Tuning a nanobody against a bacterial coiled-coil protein

The starting design is a nanobody of 113 residues: QVQLQESGGGLVQAGGSLRLSCAASGNTRRLNVMGWYRQAPGKEREFVAAISKFLQTDYADSVKGRFTISRDNAKNTVYLQMNSLKPEDTAVYYCASITRGYWGQGTQVTVSS

Its target is a bacterial coiled coil domain-containing protein: MSKKDELVHEIKAQIDEWSAEIEILEKQIEKAKPDIKVKQEEQLSLLRNKYYEAKQKLLDVQSSSEEAWDDIKEGIEDSWKSIQSAFSKALLRFK

Structure prediction before any mutation:
């Protein structure tokens, strides 16, 4: 499996996990008191933004040629790590 | 299924230290934020500390500066280093997978004056 294919697999798996996390949090927010609900919806929006950024990153990787991949892979991998870190940090706020 | 097992609790004098461990087993790939909660007799369970897969941390105000949460992702293990322990830290400490709803059975920490 190529390094590009490994990253595609990793991003797809993460997208699935994040979709499940977001669904759980949506149900939790529905039960929250009004003032808490507003704050949690803002954090949920951040999580959704990072989820959509991951989906866009997947498309970027999938659409790149093998020739172009060597030129862009570091930027893609750095961007992906930043997206993952931001999502995980936002999750800490739902404890 | 995921199983969480705490260890490292016990009796310690005020000012002392303990290190708790939480080993996760089973289908652990989906665990991200892990944390510690505690419950003293007659009180509600309260948050202590949490850590993400990316080692980002958060702490309850009552333990900041005294407790340190850490994790070893390769071992699926989360740790809580508790320093400068006070009698009010006496509680059952629970490991939890935050948002996924898995809980350990708890480990007793007792801090004597």
């Amino acid at each position: 499996m190529s390094k590009k294919d490994e990253l595609v697999h990793e991003i797809k798996a993460q997208i699935d996990e994040w979709s499940a996390e977001i669904e759980i949090l949506e149900k939790q927010i529905e039960k929250a008191k009004p003032d808490i609900k507003v704050k949690q919806e803002e954090q949920l929006s951040l999580l959704r933004n990072k989820y959509y950024e991951a989906k866009q990153k997947l498309l970027d990787v999938q659409s790149s040629s093998e020739e172009a991949w060597d030129d862009i892979k570091e930027g893609i991998e750095d961007s992906w790590k930043s997206i993952q870190s931001a999502f995980s940090k936002a999750l800490l706020r739902f404890k | 299924q995921v199983q969480l097992q705490e260890s490292g609790g016990g009796l310690v004098q005020a000012g002392g230290s303990l290190r708790l461990s939480c080993a996760a087993s089973g289908n652990t790939r989906r665990l991200n934020v892990m944390g510690w909660y505690r419950q003293a007799p007659g009180k509600e369970r309260e948050f202590v500390a949490a850590i993400s897969k990316f080692l980002q941390t958060d702490y309850a105000d009552s333990v900041k500066g005294r407790f340190t949460i850490s994790r070893d992702n390769a071992k699926n293990t989360v740790y809580l280093q508790m320093n400068s322990l006070k009698p009010e830290d006496t509680a059952v400490y629970y490991c939890a997978s935050i948002t996924r709803g898995y809980w350990g059975q708890g480990t007793q920490v007792t801090v004597s004056s």

Numbering runs sequentially along each chain, without an antibody scheme. The nanobody lies across two helical stretches of the target. CDR2 meets target Q84 to L92, CDR3 reaches target E21 and L25, and CDR1 spans both stretches. Binder F47, D58 and I98 surround the target's terminal K95.

All structures and binding outcomes here are computed, and none has been tested experimentally. Each step makes replacements in the parent, the best design so far.

Q: Binder F54 in CDR2 rests against target Q84 and S85. What does F54S do?

A: It is predicted to weaken binding greatly, and no reliable pose emerges. Serine is probably too small to cover the helix surface as the ring does.

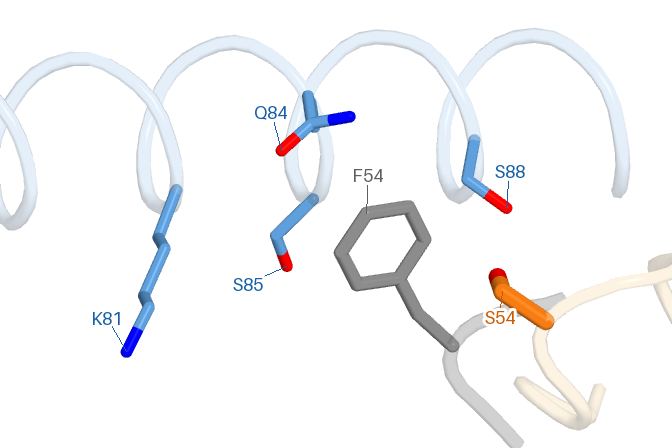
F54S near target Q84, S85 and S88, with the old side chain gray, the new one orange and target residues blue. These views use one predicted model apiece and draw its polar contacts as dashes; some don't hold up in repeat predictions, and the text doesn't count them.

Q: Binder S52 lies against target S88 and L92, close to F54. What about S52Y/F54N?

A: The predicted loss is large, with no dependable pose. Tyrosine may crowd position 52, or asparagine may offer too little nonpolar surface at 54.

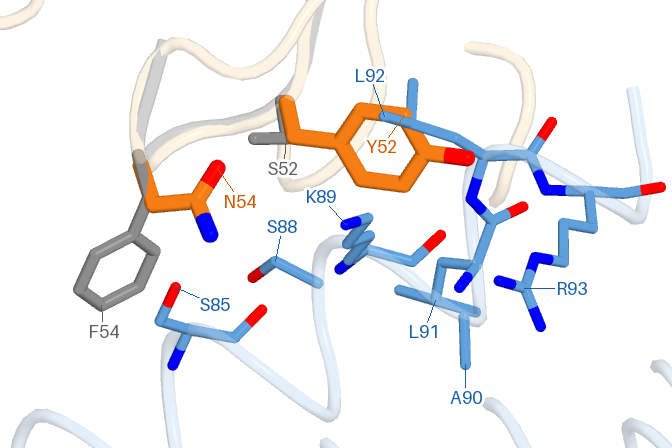
S52Y/F54N overlaid on the parent's pose, near target S85, S88 and L92.

Q: Binder V33 touches target L91 and L92, while T99 hydrogen-bonds to target E21 and touches L25. How does V33D/T99I fare?

A: Predicted binding falls sharply and the placement becomes uncertain. A charge beside leucines and the removal of a bonding hydroxyl are both plausible causes.

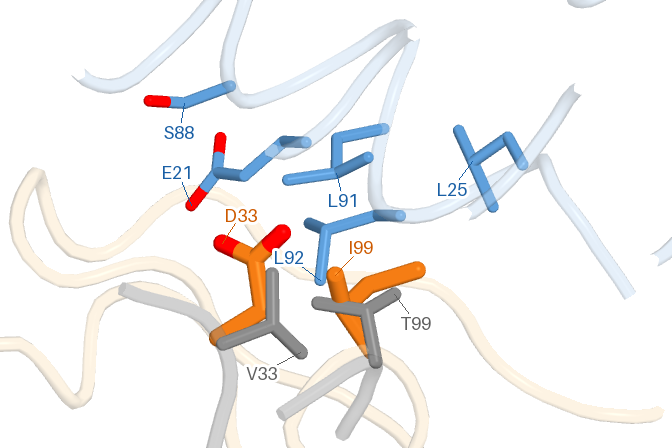
V33D/T99I with target E21, L25, L91 and L92.

Q: Binder S52 meets target S88 and L92, and F54 meets Q84 and S85. What follows from S52T/F54L?

A: The pair is predicted to strengthen binding and enters the parent. T52 keeps its packing and hydrogen-bonds to target S88, while L54 covers Q84 and S88. Binder Q56 also bonds to S88, and the T99 backbone to target Q28. CDR1 gives up contacts with target E17, S88 and L92. CDR2 seems to seat better, though neither replacement alone can be credited.

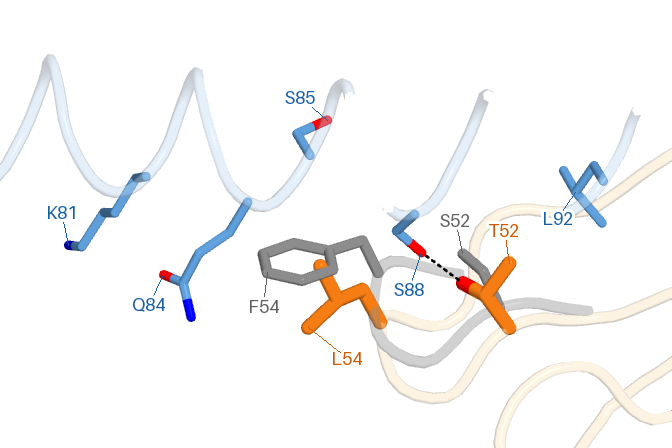
S52T/F54L with target Q84, S85, S88 and L92.

Q: Binder N32 in CDR1 now leans on target L91. What does N32S change?

A: Predicted binding is about level, so the parent stands. S32 only grazes target E21 and L91, while binder R29 gains a salt bridge to target E17. These shifts may offset each other.

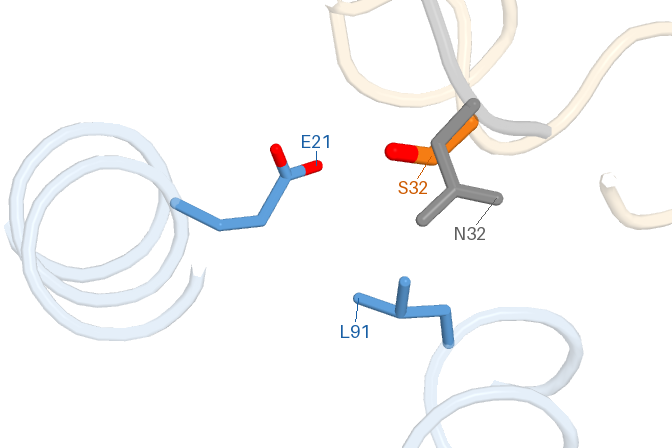
N32S with target E21 and L91.

Q: Binder I51 just brushes target L92. What is the effect of I51F?

A: A large loss is predicted, without a trustworthy pose. Target contacts do not explain it; the ring may disturb the nanobody's own packing beneath CDR2.

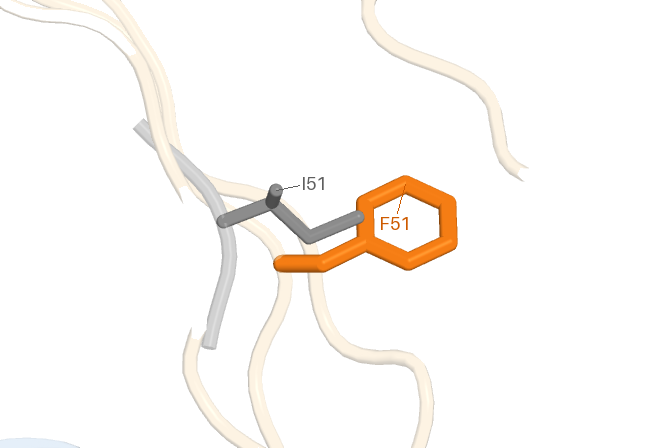
I51F, with no target residue near enough to draw.

Q: Binder L54 covers target Q84 and S88. R100 forms a salt bridge with target E21 and touches I24. How does L54R/R100S do?

A: It is predicted to weaken binding severely, leaving the pose unresolved. A nonpolar contact and a charge pair are removed together, so either could be responsible.

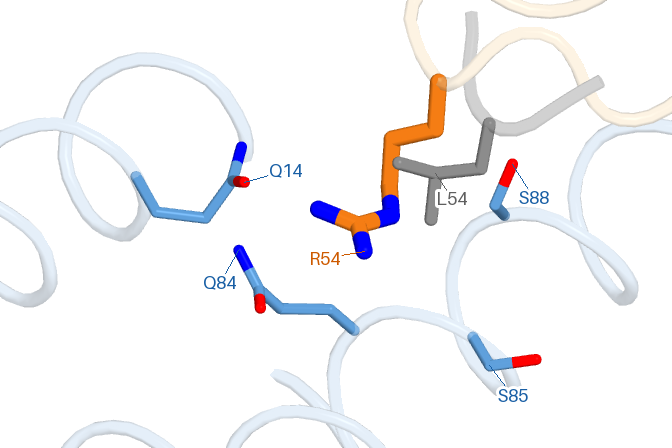
L54R with target Q84, S85 and S88.

Q: Binder T52 hydrogen-bonds to target S88 and touches L92. What happens with T52I?

A: The result is a steep predicted loss, with no convincing pose. Isoleucine branches like threonine but is larger and has no hydroxyl, suggesting that size, hydrogen bonding or both matter here.

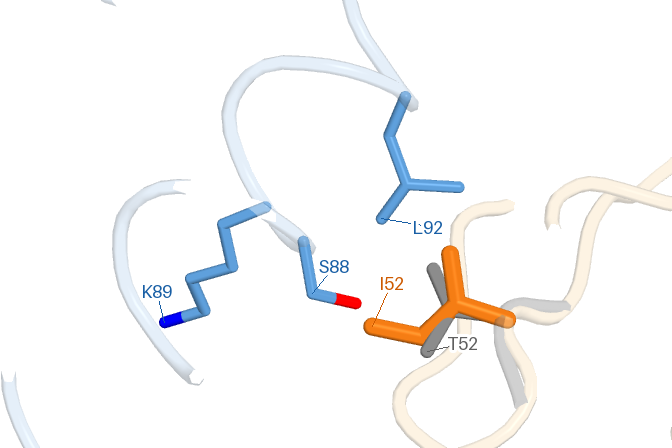
T52I overlaid on the parent's pose, near target S88, K89 and L92.

Q: Binder N32 still contacts target L91. What does N32L bring?

A: It brings a predicted gain and is carried forward. L32 lies against both target L91 and E21, probably filling the space between the helical stretches with useful nonpolar surface.

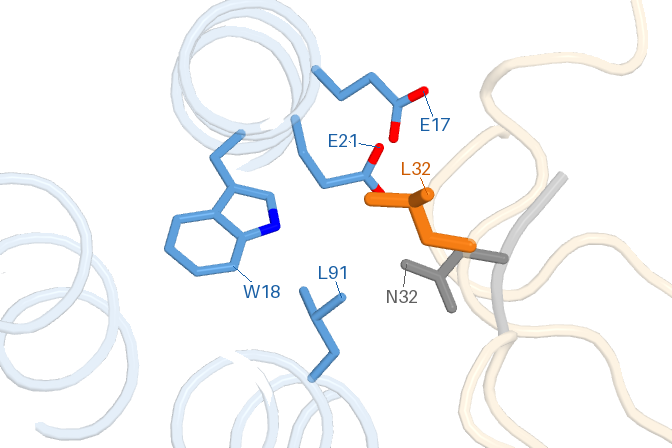
N32L with target E17, W18, E21 and L91.

Q: Binder L32 spans target E21 and L91, and D58 forms a salt bridge with target K95. What comes of L32F/D58Y?

A: Predicted binding drops far below the parent's, and no pose is well supported. Phenylalanine may overfill its space, and tyrosine cannot supply the negative charge; their effects cannot be separated.

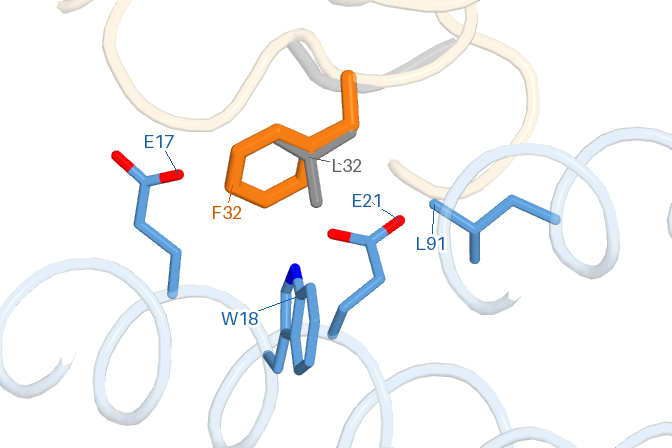
L32F overlaid on the parent's pose, near target E17, W18, E21 and L91.

Q: Binder R29 skims target E17, while R100 pairs with E21 and touches I24. What about R29L/R100M?

A: This is predicted to weaken binding. L29 makes no lasting contact, and M100 keeps only target I24. The missing salt bridge is the likelier cause, though both replacements remove positive charge near an acidic patch.

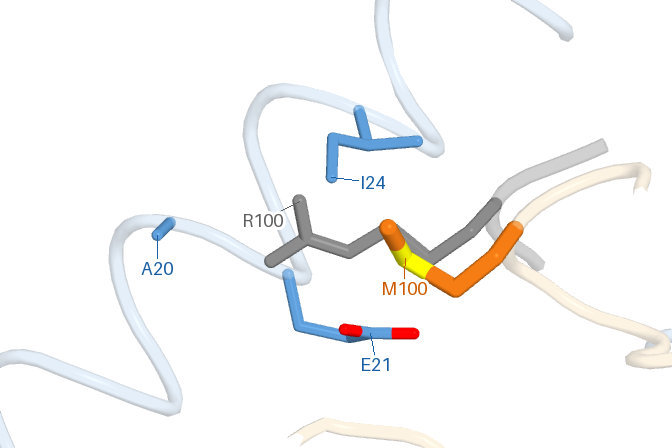
R100M with target A20, E21 and I24.

Q: Binder K53 hardly reaches target E17, and G101 has no consistent target contact. How does K53R/G101N fare?

A: Binding is predicted to strengthen, and both replacements join the parent. R53 forms a salt bridge with target E17, while N101 stays off the target. Arginine's longer reach is the likely explanation, but an indirect effect of N101 remains possible.

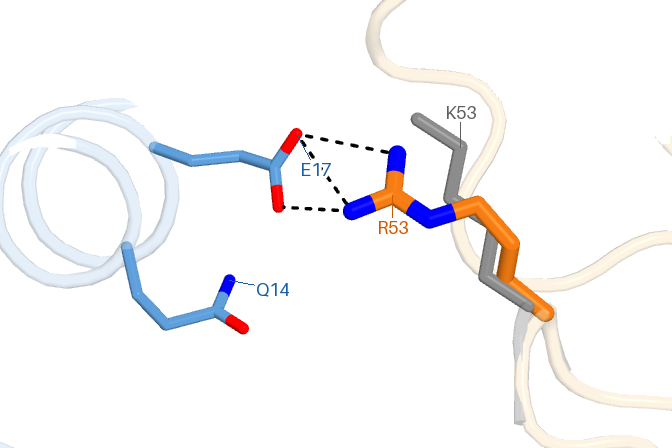
K53R with target Q14 and E17.

Q: Binder Q56 hydrogen-bonds to target S85, S88 and the backbone of S85 and K89. T99 bonds to target E21 and, through its backbone, Q28. What does Q56K/T99K do?

A: A large predicted loss follows, with no settled pose. Lysine cannot reproduce the amide's bonding at 56 and may be repelled by target K89, though K99 could contribute too.

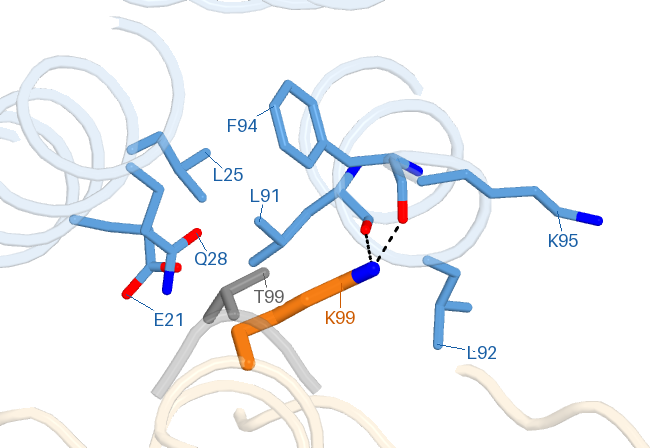
T99K with target E21, L25, Q28 and L91.

Q: Binder V33 touches target L91, and Q56 holds its hydrogen-bond network along S85 to K89. What results from V33Y/Q56E?

A: The pair is predicted to weaken binding. Y33 touches target L91, L92 and F94 and bonds to their backbone. E56 still bonds to S85 but loses the S88 and backbone bonds, probably because glutamate lacks the amide's donor hydrogens. Binder L32 also leaves target L91, and I98 leaves K95, so tyrosine may be displacing its neighbours.

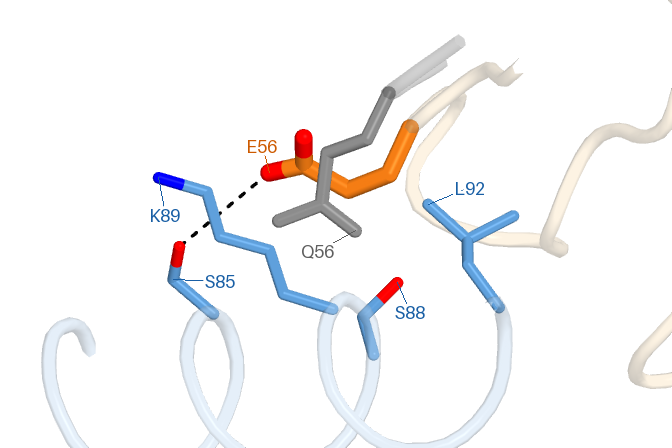
Q56E with target S85, S88, K89 and L92.

Q: Binder D58 lies against target K95 in a salt bridge. What is the effect of D58K?

A: It gives a predicted loss. K58 still touches K95, setting two positive charges side by side, and binder L32 loses a contact it has by now made with target E17. Repulsion in place of attraction is the probable cause.

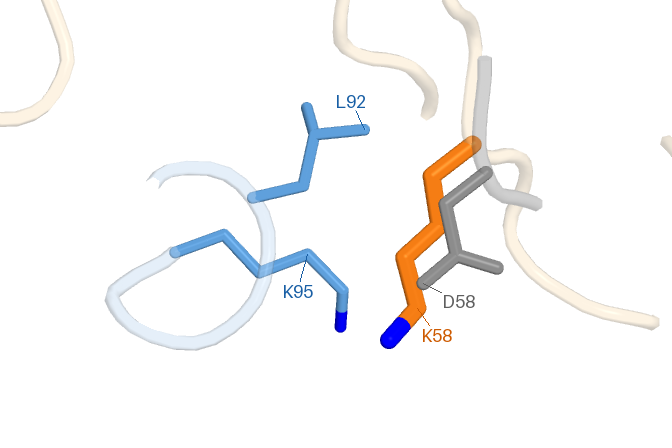
D58K with target L92 and K95.

Q: Binder T99 and R100 both engage target E21, and touch L25 and I24 respectively. How does T99K/R100H do?

A: Predicted binding weakens. K99 touches target L25 and Q28 and keeps the backbone bond to Q28, but H100 has no stable contact. Neither holds E21, which probably accounts for the loss.

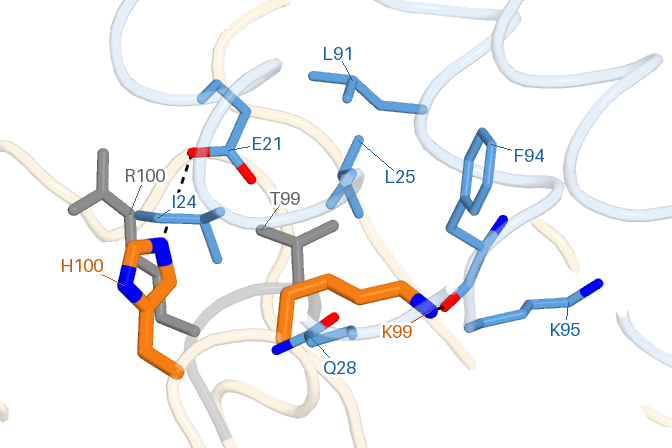
T99K/R100H with target E21, I24, L25 and Q28.

Q: Binder T52 bonds to target S88 and rests on L92. What follows from T52D?

A: It is predicted to weaken binding greatly. D52 keeps those contacts, and binder V33 regains target L92, but Q56 loses its hold on target S88 and the K89 backbone. A partly buried charge may upset the neighbouring network.

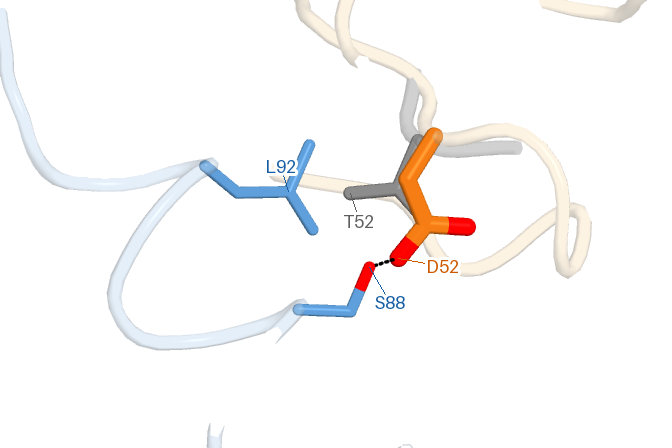
T52D with target S88 and L92.

Q: Binder R30 now touches target E17 again, and I98 touches K95. What does R30N/I98K change?

A: Predicted binding is essentially unchanged, and the parent stays. K98 keeps touching target K95 and bonds to its backbone, while N30 only brushes E17 and E21 and binder L32 leaves E17. The additions and losses may cancel.

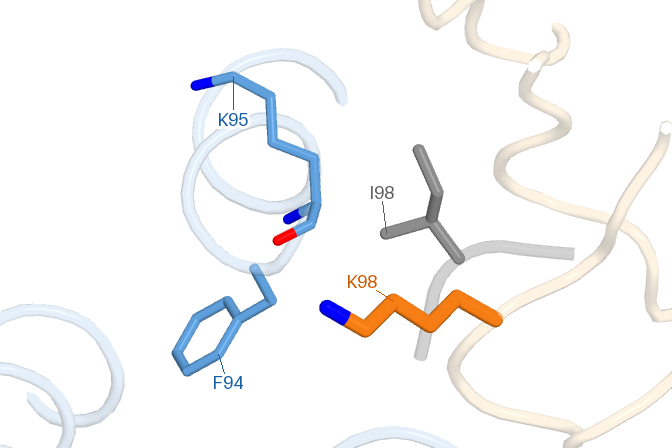
I98K with target F94 and K95.

The best design carries N32L/S52T/K53R/F54L/G101N. It is predicted to bind far better than the start, with moderate confidence in the modelled interface. Its sequence is: QVQLQESGGGLVQAGGSLRLSCAASGNTRRLLVMGWYRQAPGKEREFVAAITRLLQTDYADSVKGRFTISRDNAKNTVYLQMNSLKPEDTAVYYCASITRNYWGQGTQVTVSS

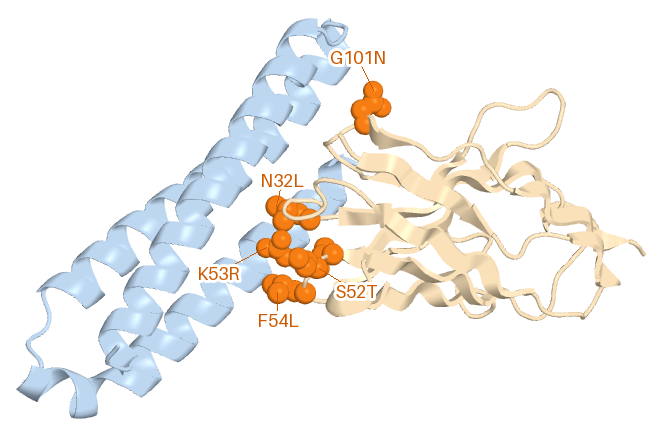
The whole final complex, with the target pale blue, the binder pale orange and side chains that differ from the start as orange spheres.

The predictions favor a close CDR2 fit along target Q84 to L92: a small, neutral, hydroxyl-bearing threonine at binder 52, a nonpolar leucine at 54, and glutamine at 56 for side-chain and backbone hydrogen bonds. In CDR1, leucine at 32 links target E21 and L91, with valine at 33 beside it.

Around that centre, they favor complementary charges: arginine at binder 53 for target E17, arginine at 100 and a threonine hydroxyl at 99 for E21, and aspartate at 58 for K95. Binder 30 and 98 appear more tolerant, though they were only changed together.

The models argue most directly against phenylalanine at binder 51, isoleucine or aspartate at 52, serine at 54 and lysine at 58. Paired replacements also suggest avoiding aromatic rings at 32, 33 and 52, charge at 54 or 56, and anything that releases target E21.